# Fitting a nanobody to nucleoid-associated protein B0537_01185

A helical phenylalanine near the target's C-terminus lies where the nanobody's binding loops (CDRs) and framework meet. It belongs to a largely hydrophobic site on nucleoid-associated protein B0537_01185, from Eubacteriales.

Target sequence: MFGSLGGMLAQVQNMQESLKEVEVTVAVAEGAVTVTMNGAQNLVAVNIAPELIQGDIEHLEDVVMAGIKLAQQESRTKVQEEVAKLTGINVNNFMNMFNS

Starting nanobody: EVQLVESGGGLVQPGGSLRLSCAASGFSSGSLNYIGWVRRAPGKGEELVAYILTQFEVTDYADSVKGRFTISADISKNTAYLQMNSLRVEDTAVYYCAKIDVDEDGISKHWGQGTLVTVSS

Modelled complex:
Amino acid sequence: MFGSLGGMLAQVQNMQESLKEVEVTVAVAEGAVTVTMNGAQNLVAVNIAPELIQGDIEHLEDVVMAGIKLAQQESRTKVQEEVAKLTGINVNNFMNMFNS
Amino acid sequence: EVQLVESGGGLVQPGGSLRLSCAASGFSSGSLNYIGWVRRAPGKGEELVAYILTQFEVTDYADSVKGRFTISADISKNTAYLQMNSLRVEDTAVYYCAKIDVDEDGISKHWGQGTLVTVSS
């Protein structure tokens, strides 16, 4: 009903102001580490299984780094997908905006 | 009225790097600002290389440059950048900055005048 340009713009601006409310959670090492990151790229939570803490510390560090890296990727993808849904603008149709 | 000025083009050998800049003369508050880099190779049409939605830092790239080029923006300076690494002869083109502004009244479109990038031995 209110799919006007102004309505879309307001929805995108609301999302920009609320990026930290967009969250993703990823799991690595079969769930032994989970990482939650928000749309503003802030790390929200890291959970580590106790069994992993008892092991080799270099392995723990590698798994945690892998989890953070995956969370960064998934967070960026999530934000990109949501903005593209609202605006309809992506790399494939950007040039179409210039055709009169 | 928005004006766009590109800089940073030049001659570079294959495998080299260049950083292009697009300085905008002004941004409208309350609008969405997309900045893209479009290139035109000799005898070829226009290709969108990359774009950024500056408010979200949402980016995307043409498959031909993914992994080699990085677009970024510094909103405080009204400037967008294209870092071009691992340049190839086929990247030779005039590179144009393009800006799309979306507000309640419509969509505004702006082009720069271009900066030449030549990749040659």

That phenylalanine is Phe94; numbering runs sequentially along each chain, with no antibody scheme. All structures and binding effects here are computed, not measured. Each step alters the working design, meaning the best so far.

## Step 1: Proline in place of Tyr51

For this CDR2 proline, the predicted binding verdict is neutral, and tyrosine stays. Proline keeps the target's Val91 and Phe94 and trades Asn90 for Ile89. With neighboring contacts rearranging, the aromatic ring appears replaceable.

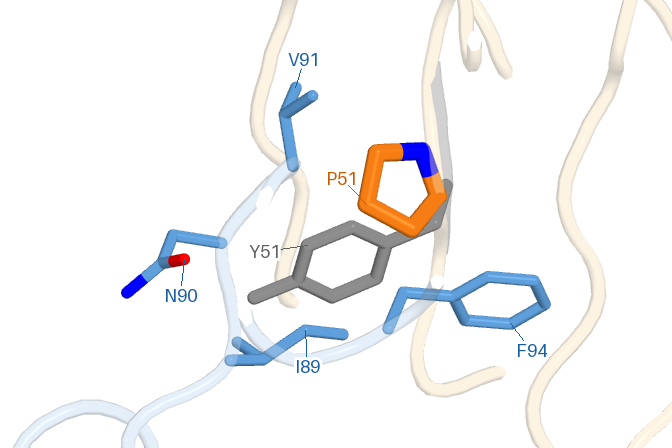
Proline (new, orange) in place of Tyr51 (old, gray), with target Ile89, Asn90, Val91 and Phe94 in blue. Throughout, dashed lines are the polar contacts of just the one model drawn; some don't hold up in repeat predictions, and the text doesn't count them.

## Step 2: Glutamine in place of Phe56

Predicted binding after this CDR2 swap is worse than the working design's. Phenylalanine lies against the target's Val12, Met15, Gln16, Leu19, Val79 and Val83. The variant cannot be placed confidently, but an amide probably suits this greasy pocket poorly.

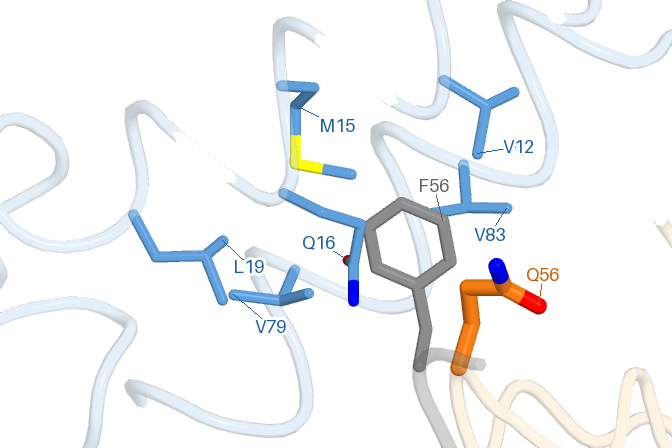
Glutamine in place of Phe56, with target Val12, Leu19 and Val83.

## Step 3: Arginine in place of Lys109

The arginine variant's computed affinity comes out even, so lysine remains in CDR3. Both long, positive residues hydrogen-bond to the backbone of target Met97 and rest against Met97 and Phe98.

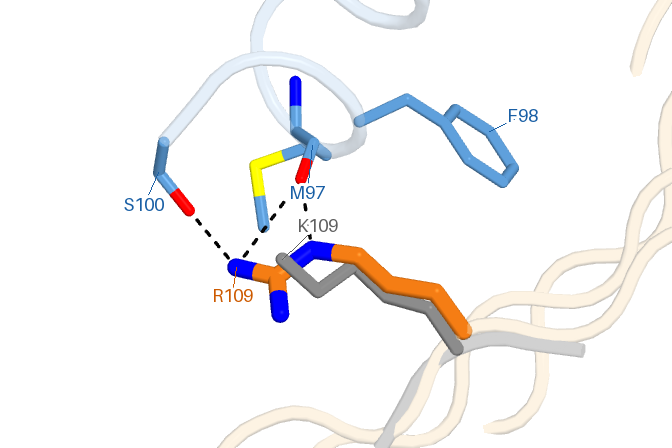
Arginine in place of Lys109, with target Met97, Phe98 and Ser100.

## Step 4: Glutamate in place of Phe56, glycine in place of Lys99

The predicted consequence of this pair for complex formation is a loss. No reliable pose emerges. Glutamate would bring charge into the hydrophobic pocket, while glycine may loosen CDR3, where lysine only grazes target Phe98. Their effects cannot be separated.

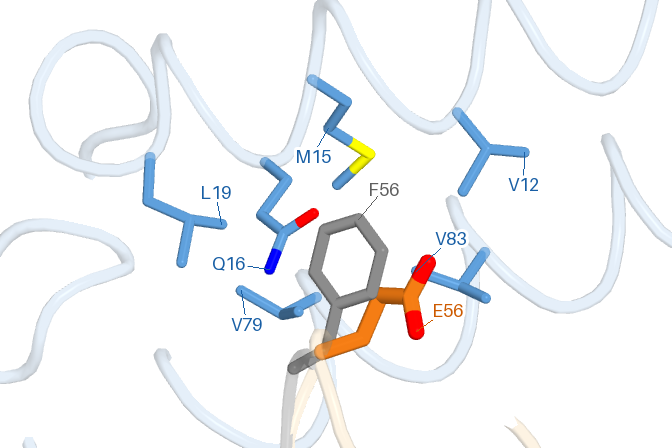
Glutamate in place of Phe56, overlaid on the earlier pose with target Val12, Leu19 and Val83.

## Step 5: Phenylalanine in place of Tyr34

This CDR1 swap makes for a better predicted binder and is carried forward. The ring still meets target Ile89 and Phe94 but gives up its contact and hydrogen bond with Thr87. Binder Asp60 also loses its bond to target Gln80. Plausibly, burying a hydroxyl in these nonpolar surroundings costs more than its bond repays.

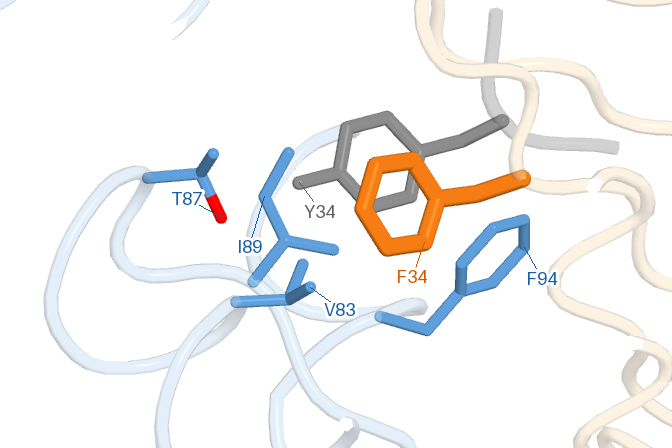
Phenylalanine in place of Tyr34, with target Thr87, Ile89 and Phe94.

## Step 6: Aspartate in place of Leu53

With aspartate here in CDR2, the computed binding verdict is unfavorable. Leucine leans on target Val83, which offers a carboxylate no partner. That is a likely cause, although the variant's placement is uncertain.

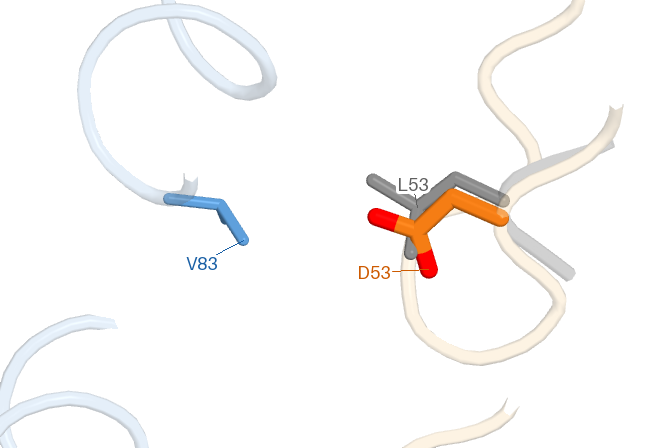
Aspartate in place of Leu53, with target Val83.

## Step 7: Tyrosine in place of Phe34, glycine in place of Ile100

Modelled binding after both swaps is far worse, with no dependable pose. Tyrosine undoes the gain of step 5. Glycine removes a CDR3 side chain that touches target Phe94, Met97 and Phe98, and may add a penalty through loop flexibility.

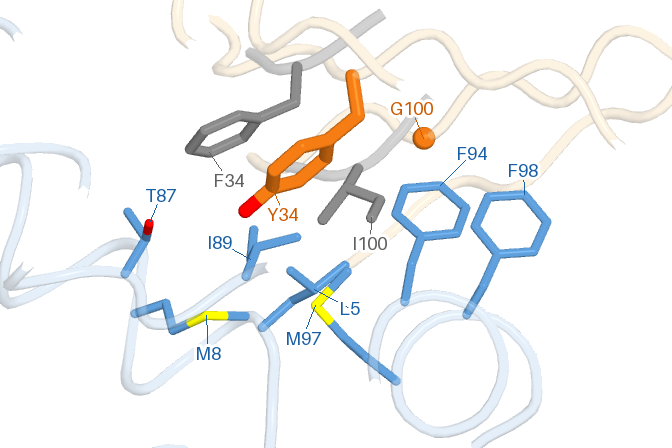
Tyrosine in place of Phe34 and glycine in place of Ile100, with target Ile89, Phe94, Met97 and Phe98.

## Step 8: Alanine in place of Ile100

The alanine variant's predicted affinity comes out ahead, making it the working design. Alanine keeps target Met97 and Phe98 but leaves Phe94, while binder Ile107 gains target Leu5. A smaller side chain may let CDR3 settle better, without glycine's backbone freedom.

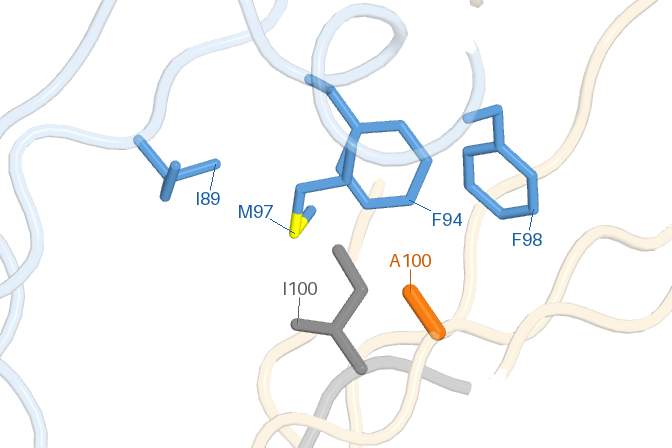
Alanine in place of Ile100, with target Phe94, Met97 and Phe98.

## Step 9: Isoleucine in place of Leu32

This CDR1 swap makes no real difference to predicted complex formation, so leucine stays. Both isomers cover target Leu9 and Val12. An added contact between binder Phe56 and target Met15 brings no evident benefit.

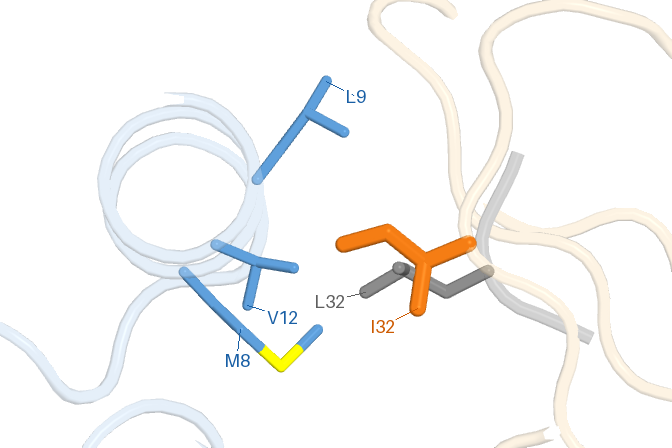
Isoleucine in place of Leu32, with target Met8, Leu9 and Val12.

## Step 10: Glutamine in place of Glu57

Glutamine at this CDR2 position makes for a worse predicted binder. Glutamate forms a salt bridge with target Arg76 and a backbone hydrogen bond to Gln80; glutamine merely brushes Gln80. Since their shapes are similar, the missing charge is the likely cause.

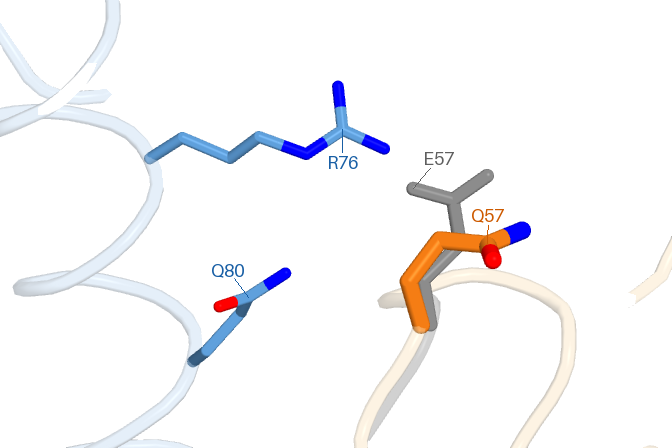
Glutamine in place of Glu57, with target Arg76 and Gln80.

## Step 11: Arginine in place of Ile107

For this CDR3 arginine, the predicted binding verdict is strongly unfavorable. Isoleucine nestles against target Leu5 and Met97. The new pose is unresolved, but a long, charged side chain probably fits badly between these nonpolar partners.

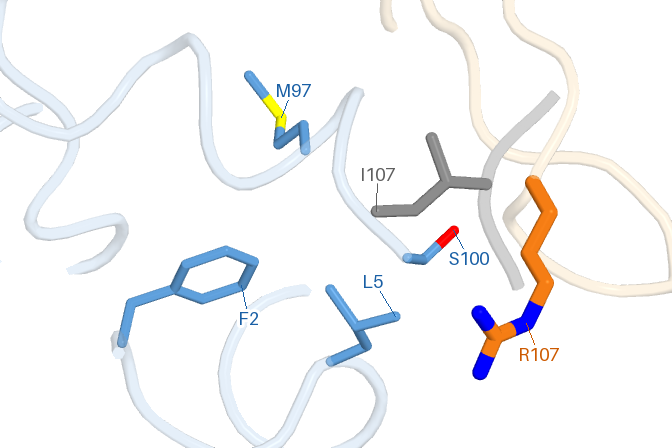
Arginine in place of Ile107, overlaid on the earlier pose with target Phe2, Leu5 and Met97.

## Step 12: Proline in place of Ile35

Computed binding with this CDR1 proline is worse than the working design's. Isoleucine only skims target Phe94, and proline makes no lasting contact, so contacts explain little. Proline may distort the strand supporting binder Phe34.

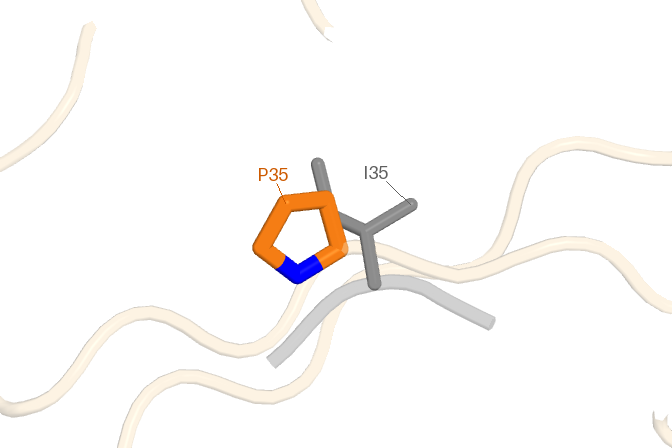
Proline in place of Ile35, with no target residue near enough to draw.

## Step 13: Asparagine in place of Tyr51

The asparagine variant's expected affinity comes out far behind. It retains target Ile89 and Phe94, and its hydrogen bond moves from the backbone of Ile89 to that of Asn90. Despite gains elsewhere, binder Val38 and Trp111 lose target Met95, and binder Ala100 loses Met97. Given proline's earlier neutrality, the polar amide and these wider losses seem likelier causes than the missing ring.

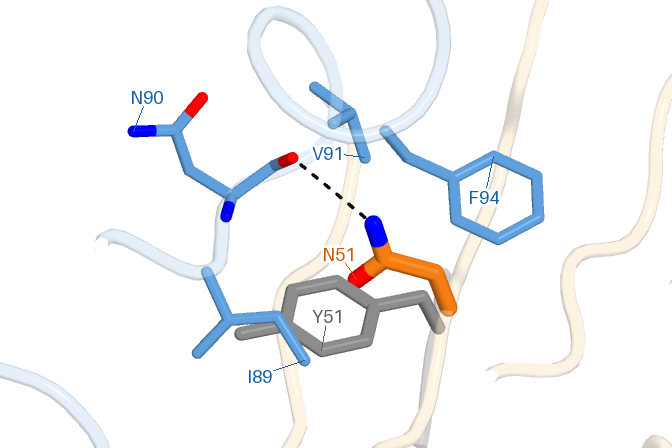
Asparagine in place of Tyr51, with target Ile89, Asn90 and Phe94.

## Step 14: Asparagine in place of Gly106

This CDR3 swap leaves predicted complex formation about the same, and glycine stays. Glycine has no persistent target contact and asparagine scarcely reaches target Leu5, suggesting a peripheral position.

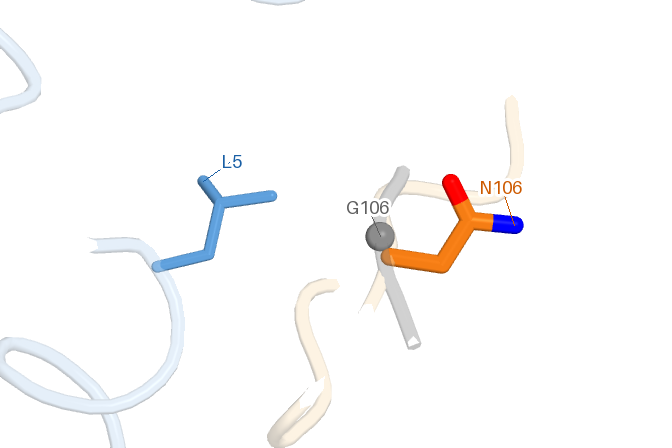
Asparagine in place of Gly106, with target Leu5.

## Step 15: Lysine in place of Gln55, tryptophan in place of Asp103

Together these swaps make for a better predicted binder, and both are kept. In CDR2, lysine hydrogen-bonds to target Gln16, whereas the working design's glutamine has no stable partner. In CDR3, aspartate grazes target Leu9, and tryptophan lightly touches Leu5, Gly6 and Leu9. Binder Phe34 and Phe56 also gain target Met8 and Leu19, respectively. Neither swap can be credited alone.

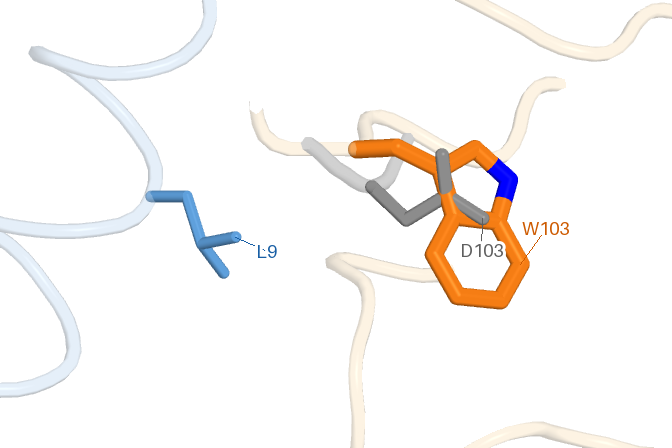
Tryptophan in place of Asp103, with target Leu9.

## Step 16: Serine in place of Ala98

For serine at the base of CDR3, the modelled binding verdict is strongly unfavorable. Both residues sit against target Phe98, so the contacts do not explain the drop. One possibility is a hydroxyl buried without a partner.

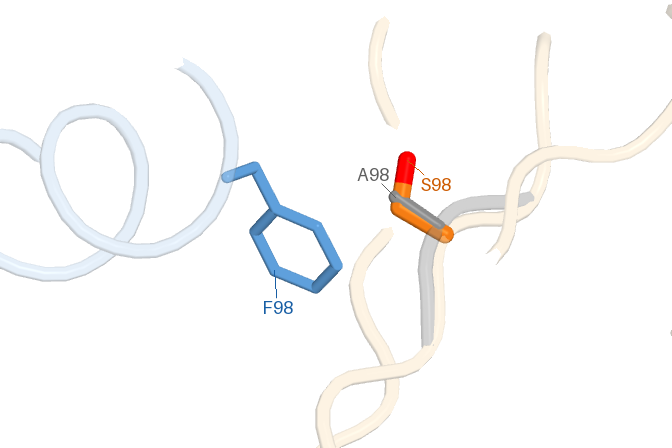
Serine in place of binder Ala98, with target Phe98.

## Step 17: Tyrosine in place of Phe56

Predicted binding with tyrosine is worse than the working design's. It gains a hydrogen bond to target Gln16 but loses Leu19 and Val79. As at binder position 34, a plain ring seems worth more than an extra polar bond.

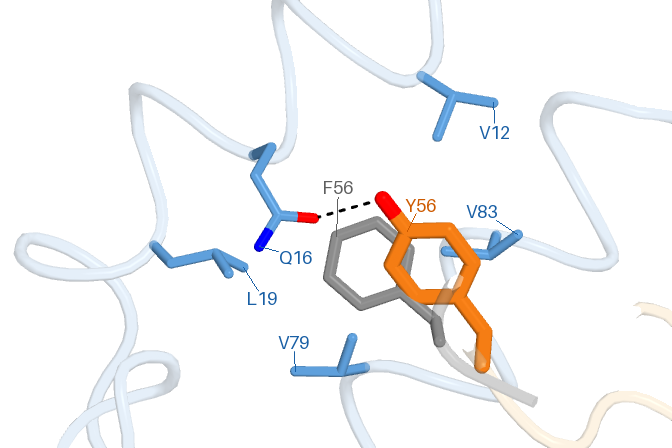
Tyrosine in place of Phe56, with target Gln16, Leu19 and Val79.

## Step 18: Aspartate in place of Leu53, glutamine in place of Lys55

This variant's computed affinity comes out far behind, and its pose is uncertain. Leucine now only brushes target Val83 and Thr87, but aspartate alone is already unfavorable in step 6. Removing the lysine that bonds to target Gln16 may compound the harm.

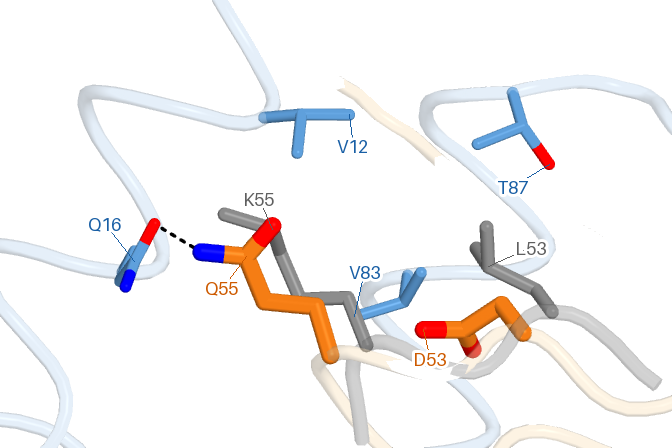
Aspartate in place of Leu53 and glutamine in place of Lys55, with target Gln16, Val83 and Thr87.

## Step 19: Valine in place of Lys99

The predicted consequence of valine for complex formation is a large loss. Either residue hardly reaches target Phe98, yet the pose shifts. Binder Leu32 loses target Met8, Leu9 and Val12, and new contacts elsewhere apparently fail to compensate. Lysine may help position the loops.

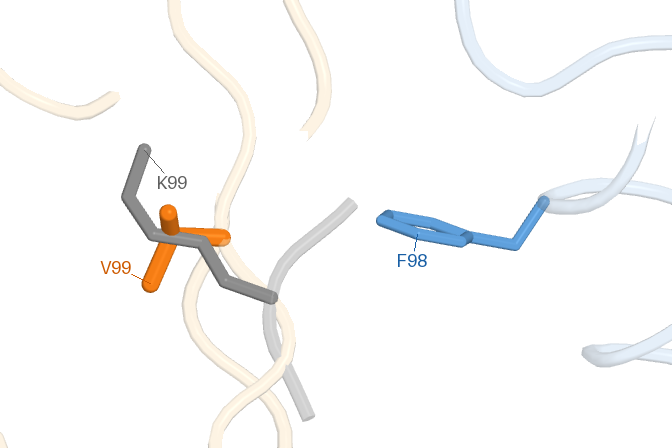
Valine in place of Lys99, with target Phe98.

## The resulting design

The best design carries phenylalanine in place of Tyr34, lysine in place of Gln55, alanine in place of Ile100 and tryptophan in place of Asp103. It is predicted to bind far better than the start, with moderate confidence in its modelled interface.

Final sequence: EVQLVESGGGLVQPGGSLRLSCAASGFSSGSLNFIGWVRRAPGKGEELVAYILTKFEVTDYADSVKGRFTISADISKNTAYLQMNSLRVEDTAVYYCAKADVWEDGISKHWGQGTLVTVSS

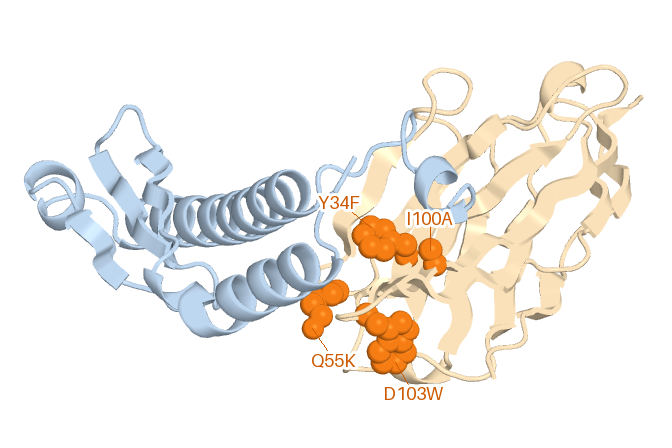
The whole complex, with the target pale blue, the binder pale orange and the changed side chains as orange spheres.

## What this target wants

The predictions favor closely fitted hydrophobic side chains. Binder Phe56 fills the pocket around target Val12, Leu19, Val79 and Val83, while binder Phe34 and Tyr51 cover target Ile89 and Phe94. Aliphatic residues at binder positions 32 and 107 meet the target's N-terminal helix, and framework Val38, Leu48 and Trp111, never varied, surround target Met95. Against target Phe98, alanine is favored at binder positions 98 and 100.

Charge is favored selectively: binder Glu57 near target Arg76, Lys99 apparently for support, lysine or arginine at 109, and Lys55 as introduced together with Trp103.

The predictions disfavor added hydroxyls at binder positions 34, 56 and 98, amides at 51, 56 and 57, aspartate at 53, arginine at 107, valine at 99 and proline at 35. Glutamate at 56 and glycine at 99 or 100 are also suspect, though they appear only in paired swaps.